Mutating an antibody against a Winslowiella KTSC domain

The starting design is an antibody Fv, a heavy chain (HC) and a light chain (LC) variable domain, that sits across a short helix of a KTSC domain-containing protein from Winslowiella. The structures and outcomes described here are all computed, and none has been measured.

Target: MKRRSVNSSKIHTVAYDMENKLLEIEFQQRDIYRYQQVPLTVFHLLMAAESKGQFFAENIRHHYPANRIG

Starting design: VH: EVQLQESGPGLVKPSETLSLTCTVSGFSLTSYYVSWVRQPPGKGLEWLGVMGILGLKAYNSVFKSRLTISKDNSKNQVSLKLSSVTAADTAVYYCARLGNESFVFDYWGQGTLVTVSS VL: DIVLTQSPDSLAVSLGERATINCRASESLILEDYNELHWFQQKPGQPPKLLIYRASNRASGIPDRFSGSGSRTDFTLTISSLQAEDVAVYYCHQTYKTPFTFGGGTKVEIK

Folding the sequences together gives this model.
Amino acid sequence: MKRRSVNSSKIHTVAYDMENKLLEIEFQQRDIYRYQQVPLTVFHLLMAAESKGQFFAENIRHHYPANRIG
Amino acid sequence: EVQLQESGPGLVKPSETLSLTCTVSGFSLTSYYVSWVRQPPGKGLEWLGVMGILGLKAYNSVFKSRLTISKDNSKNQVSLKLSSVTAADTAVYYCARLGNESFVFDYWGQGTLVTVSS
Amino acid sequence: DIVLTQSPDSLAVSLGERATINCRASESLILEDYNELHWFQQKPGQPPKLLIYRASNRASGIPDRFSGSGSRTDFTLTISSLQAEDVAVYYCHQTYKTPFTFGGGTKVEIK
């Protein structure tokens, strides 16, 4: 799973596993959450978003099964 | 057979709300994203926004304050509302499906002309 | 917003000759190792039709005289042997970053 830095006031890094549809978000506070059942198109739209923090809050945070992993 | 068809009033008065419906068949709105794109007469194409499978949406920020995209999965419909229209909003309006693997609009409706005139 | 600049604005080509259309992006369009730059054909009164996706992949049913090349910011659509049915306006389009913008178009005509 390749982790990449993003330009956001709330999100530090993003990683995505296409085979298992797993999205990992590391926040600026360095906590890491794993979101399950995230389609590739949602990941692409997140990476394409002008405000990734806003996109996450509106489209990801409460829409997919999630757990803290770090 | 994948098909998309736009429908709505062809004439809208300035300051009112433009309202269009895209009816889809041959695929499910629970499986594909649908977008709205417009084209003013004799001009280029302009992306407005996209409606996603779980209610996910993204808008062109230029239009975000006036634009609402919604859907009804049971009716196979995606709707567009654009408030406070002016003559600059006169265009052919298309709906288009976003390909899940290609991440590009692979199927388009025929388009519907909306004229904003008093 | 990402600006896509197409050149030329119009192009007249003899039947059977090569047509070349350029698209330059204001920033790199590489997302996860893919160029998110696509080409559409549009004839009067018709919706856009997808020709090429991700810079170089021909869409289903598109003749092999259409090809795409380029990377990052500089992209080219080539029609190797222009046919009468290829008279249209051609648009480049990016899905790298919202808003998903289009180029200004290139009109191709028979000389």

Numbering is sequential along each chain, without a standard antibody scheme. Binder residues carry HC or LC, and all others belong to the target.

HC Y33 and HC F103 rest against T41 and L45 on the helix, with HC F103 and LC L31 also touching H44. LC F100 covers L45 and A48, and LC T98 forms a backbone hydrogen bond with A48. To one side, HC L56 lies against L45, F55 and N59, and HC L54 meets Y64. To the other, LC E32 touches F43 and makes a salt bridge with R4. Each mutant is built on and compared with the best design so far, called the reference.

For the mutant with HC L56S and HC K57R, we'd expect binding on par with the reference's. In CDR-H2, the serine gives up leucine's packing against L45, F55 and N59 but gains a hydrogen bond to N59, which may offset the loss. Neither side chain at HC 57 keeps a steady hold on the target.

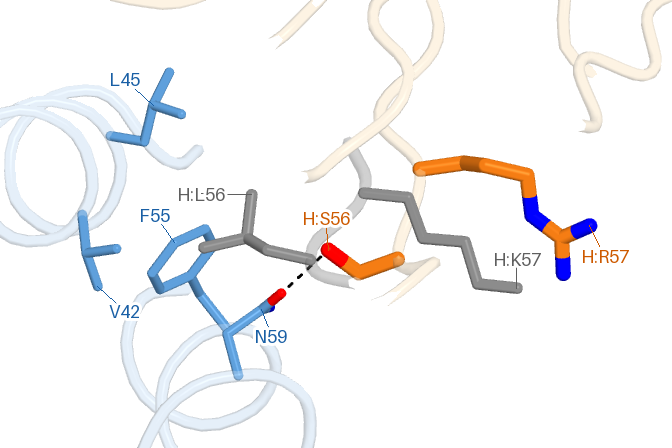
HC L56S and HC K57R with target V42, L45, F55 and N59, showing old side chains in gray, new ones in orange and the target in blue. Only one of the repeated predictions is pictured each time, with dashes for its possible hydrogen bonds; a bond that most other predictions lack is treated as absent in the text.

With HC N100D, predicted binding holds steady. The asparagine in CDR-H3 only grazes L40 and T41, while the similarly sized aspartate makes a backbone hydrogen bond to T41. That apparently adds too little to matter.

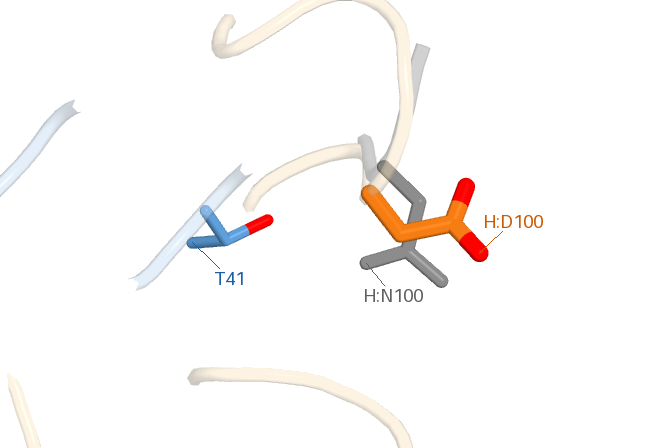
HC N100D with target T41.

Swapping in HC Y33R and LC K97R should leave a far weaker binder. The complex has no reliable predicted pose, so the new contacts are unknown. HC Y33 covers T41 and L45 in the reference, whereas LC K97 hardly reaches A48. Putting a flexible, charged side chain in place of that ring is the likelier problem, though the pair isn't separated.

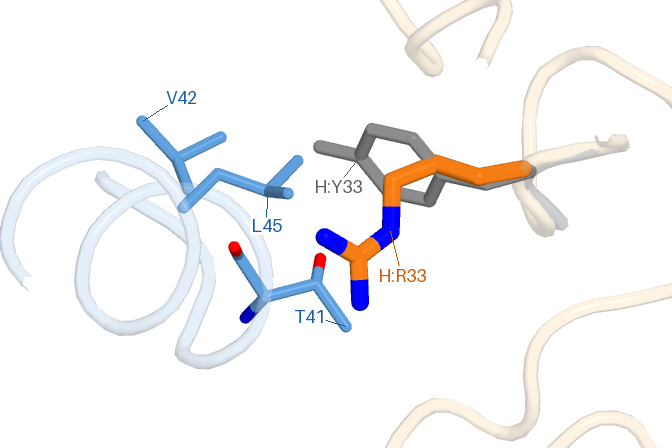
HC Y33R laid onto the reference's pose, with target T41, V42 and L45.

For HC L54K with HC F103M, we'd expect stronger binding than the reference's. The lysine keeps leucine's contact with Y64 and adds a hydrogen bond to the backbone of H63, as its long carbon chain and polar tip allow. The methionine stays on T41 and H44 but leaves L45 in this model. Nearby, HC N100 gains a hydrogen bond to T41 and LC E36 settles against H44. Either mutation could contribute, and both go into the new reference.

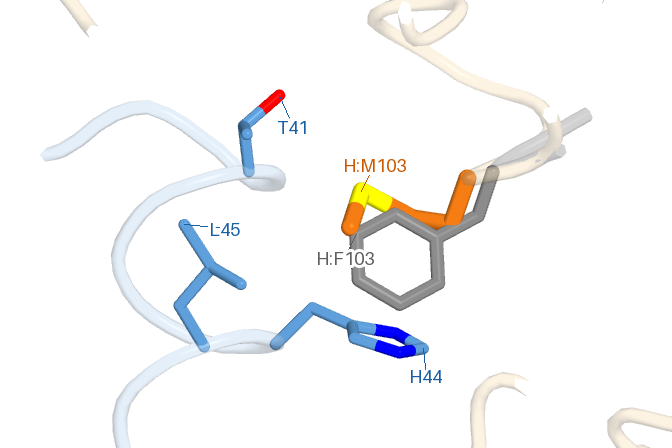
HC F103M with target T41, H44 and L45.

With HC L98A, LC E36Q and LC T98Q, predicted binding improves. LC Q98 keeps the backbone-to-backbone bond with A48 and trades a second hydrogen bond for packing against that residue. LC Q36 still lies on H44, now without a charge, and HC A98 loses only a faint touch on T41. Elsewhere, HC I53 meets P39, HC S61 bonds to E50, and HC N100 shifts to backbone bonding with T41. The gain can't be assigned to one mutation, and all three carry forward.

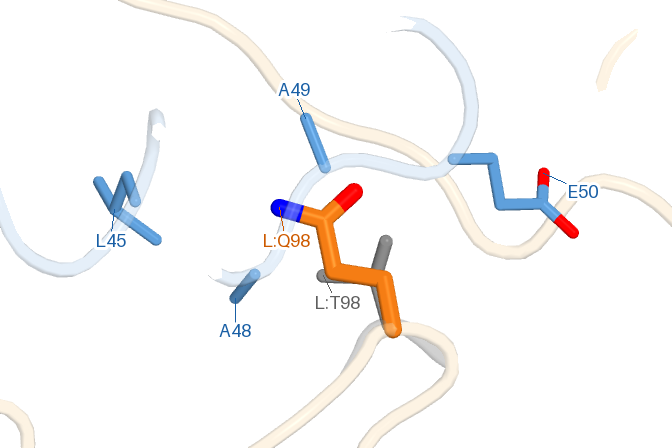
LC T98Q with target L45, A48, A49 and E50.

Swapping in HC K54S is predicted to weaken binding. The bond to the H63 backbone and the packing on Y64 both disappear, and neighboring HC I53 comes off P39. Serine can form hydrogen bonds, but it is probably too short to reach this target loop. The lysine stays.

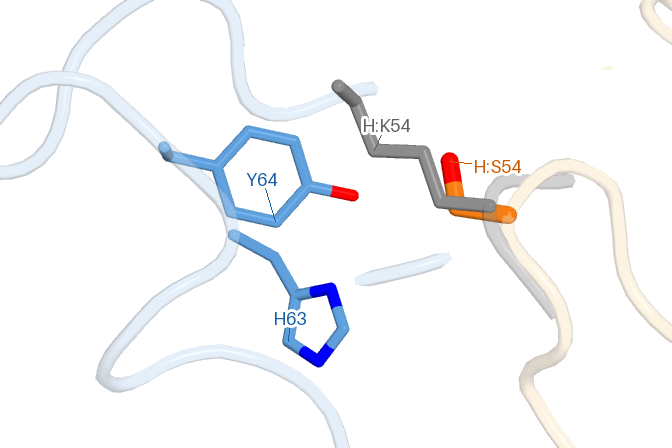
HC K54S with target H63 and Y64.

For the mutant with HC K57R, HC N100D and HC V104A, we'd expect weaker binding than the reference's. HC R57 gains a backbone hydrogen bond to N59, but HC D100 loses the asparagine's packing on P39 and its backbone bonds with T41. Also gone are the salt bridge from HC E101 to K21 and the contacts of LC Q36 and LC T95 with H44. HC 104 has no steady target contact in either form, though shrinking it might unsettle CDR-H3 from behind. No single cause is isolated.

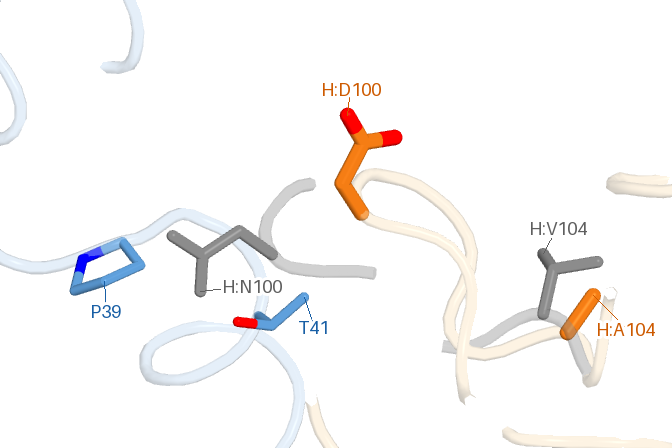
HC N100D and HC V104A with target P39 and T41.

With HC S102E, predicted binding is about unchanged. The serine makes a backbone hydrogen bond to T41, while the longer, charged glutamate only brushes that residue. The bond appears dispensable here, and the reference keeps its serine.

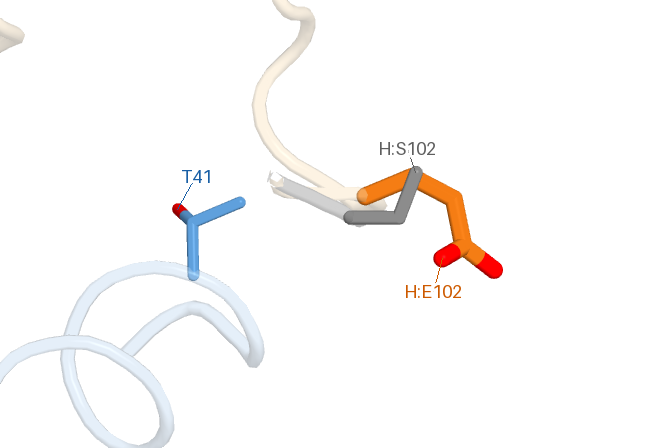
HC S102E with target T41.

Swapping in LC E32G, LC Y96F and LC K97Y should give a much weaker binder. Glycine has no side chain, so the salt bridge with R4 and the packing on F43 are lost. HC K54 also loses its bond to H63. LC F96 grazes M47 and A48 just as the tyrosine does, and LC Y97 adds contact with A48, A49 and E50. Losing the glutamate is a plausible cause, and the new aromatic packing doesn't rescue the combination.

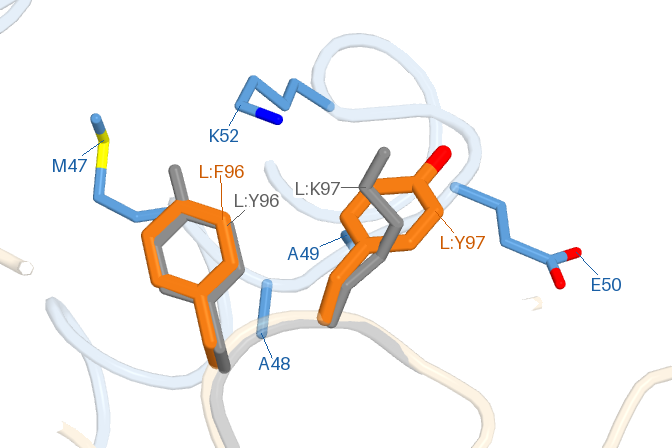
LC K97Y and LC Y96F with target M47, A48, A49, E50 and K52.

For HC K54T with LC F100L, we'd expect far weaker binding than the reference's. The prediction doesn't settle on a dependable pose. Threonine, like serine, probably can't span the gap to H63 and Y64, and leucine offers less surface than the phenylalanine ring that covers L45 and A48. Their separate effects are unknown.

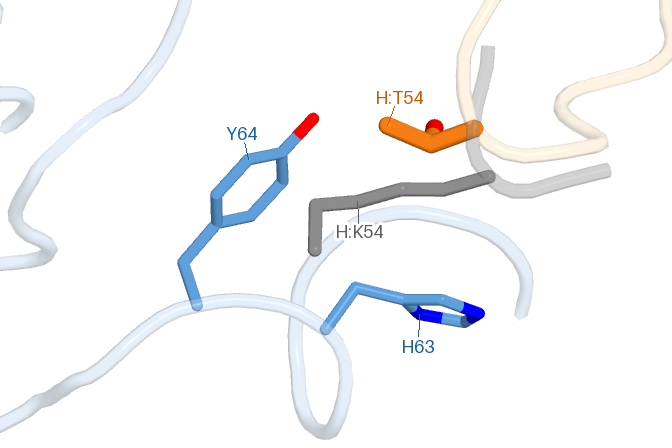
HC K54T with target H63 and Y64.

With LC T95N, predicted binding improves. Both threonine and asparagine make a backbone hydrogen bond to H44 from this spot in CDR-L3. Meanwhile, HC N100 loses its backbone bonds with T41, and HC E101 its salt bridge with K21. The contacts don't explain the gain, but this is a single mutation, so it earns the credit and joins the reference.

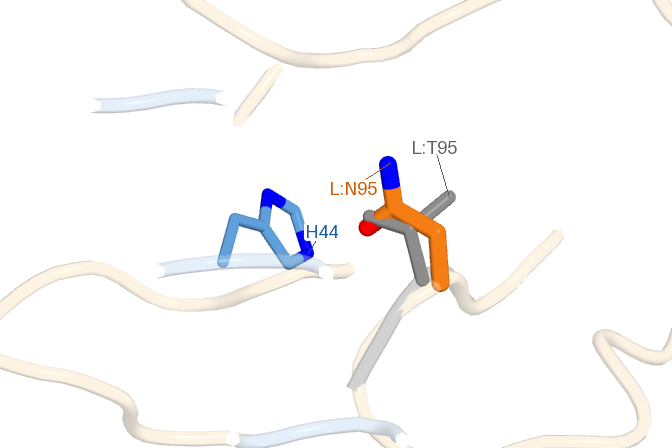
LC T95N with target H44.

Swapping in HC K57R alone should leave an equally good binder. Lysine and arginine are both long and positive, and each makes only glancing contact with N59. This position seems too peripheral for the difference to count.

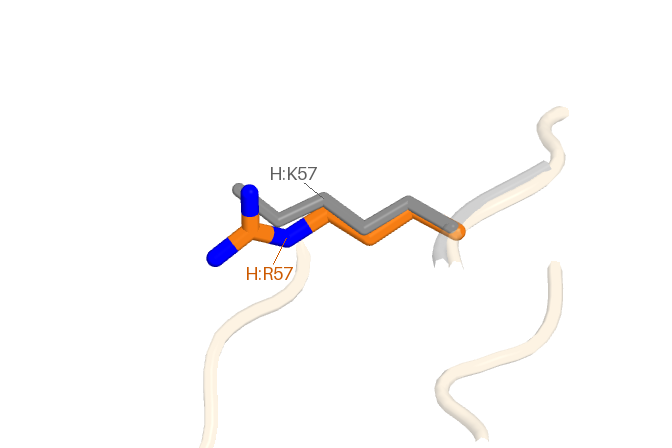
HC K57R, with no target residue close enough to draw.

For the mutant with HC Y33H, HC L56F and LC R54Y, we'd expect far weaker binding than the reference's. No trustworthy pose emerges. HC Y33 both bonds to T41 and covers T41 and L45, which a smaller histidine may not manage. Phenylalanine could crowd the space by L45, F55 and N59, while LC R54 scarcely touches L40. Both mutants that replace HC Y33 lose their pose, which is suggestive, although each carries other changes.

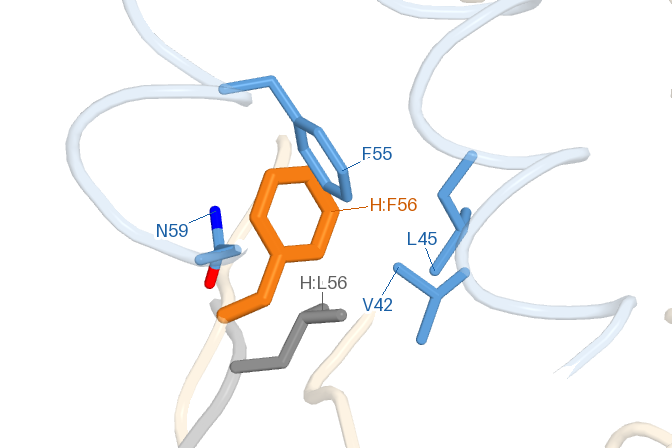
HC L56F with target V42, L45, F55 and N59.

With HC N100D on the current reference, predicted binding stays level. Both asparagine and aspartate now just skim T41, so there seems little to gain or lose. As HC N100D and HC K57R are each neutral alone, the earlier drop with HC V104A may reflect that alanine or the combination.

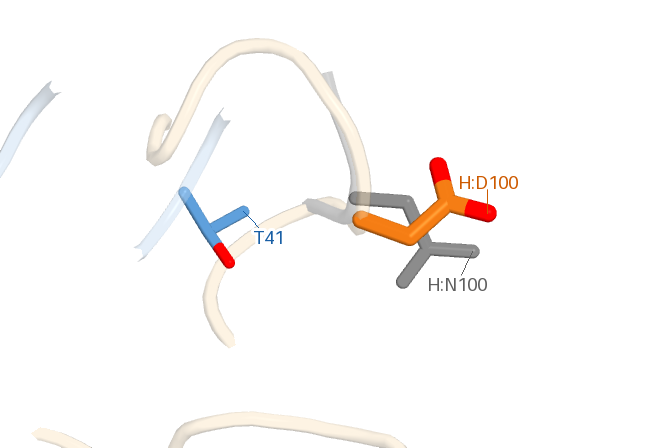
HC N100D with target T41.

Swapping HC S102E into the current reference is predicted to weaken binding. Serine and glutamate each make only marginal contact with H44, so the contacts offer no explanation. The same mutation is neutral before LC T95N is added, which suggests that its effect depends on the surrounding design.

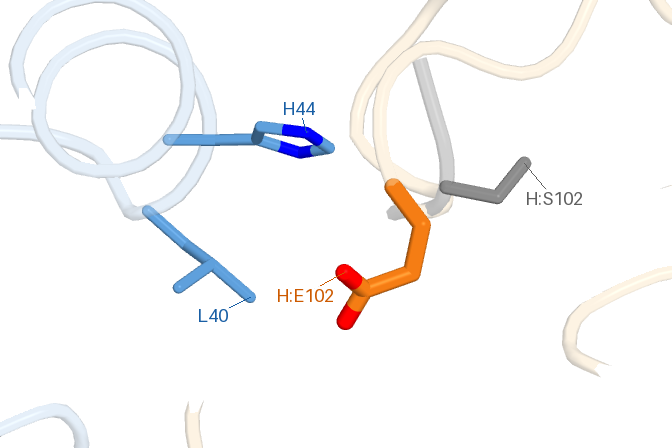
HC S102E with target L40 and H44.

For HC T30S, we'd expect binding on par with the reference's. Removing a methyl group here affects a side chain with no steady target contact before or after. LC L31 picks up contact with F43, with no evident benefit, and the threonine stays.

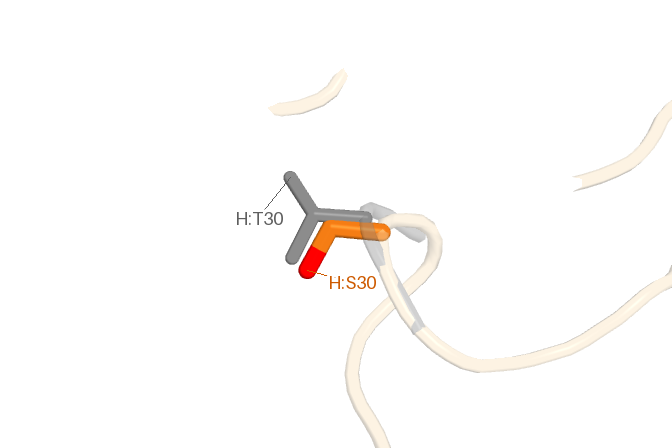
HC T30S, with no target residue close enough to draw.

The best design overall is the reference reached with LC T95N. It carries HC L54K, HC L98A and HC F103M, along with LC E36Q, LC T95N and LC T98Q. Its interface is modelled with confidence, and it is predicted to bind far better than the starting design.

Final design: VH: EVQLQESGPGLVKPSETLSLTCTVSGFSLTSYYVSWVRQPPGKGLEWLGVMGIKGLKAYNSVFKSRLTISKDNSKNQVSLKLSSVTAADTAVYYCARAGNESMVFDYWGQGTLVTVSS VL: DIVLTQSPDSLAVSLGERATINCRASESLILEDYNQLHWFQQKPGQPPKLLIYRASNRASGIPDRFSGSGSRTDFTLTISSLQAEDVAVYYCHQNYKQPFTFGGGTKVEIK

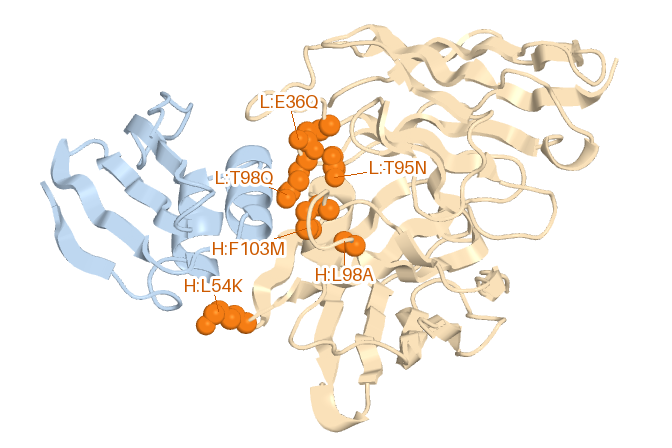
The whole final complex, with the target in pale blue, the binder in pale orange and side chains that differ from the start as orange spheres.

For this target, the predictions favor covering the helix from T41 to A48 with sizeable, uncharged side chains. In the final model, HC Y33 bonds to T41 and lies on L45, HC M103 spans T41, H44 and L45, LC F100 covers L45 and A48, and LC L31 rests on H44 and M47. Polar residues in CDR-L3 complete the grip, with asparagine at LC 95 by H44 and glutamine at LC 98 against A48, each making a backbone hydrogen bond.

Around the helix, the predictions favor a long side chain with a hydrogen bond donor at HC 54, to reach H63 and Y64, and keeping the acidic LC E32 opposite R4. Leucine fits at HC 56, where serine also seems tolerated, and the conservative swaps at HC 30, HC 57 and HC 100 make little difference alone. They argue against shortening HC 54 or putting glutamate at HC 102 in the final design. Replacing HC Y33, LC E32 or LC F100 also looks risky, though that evidence comes only from mutants with several changes.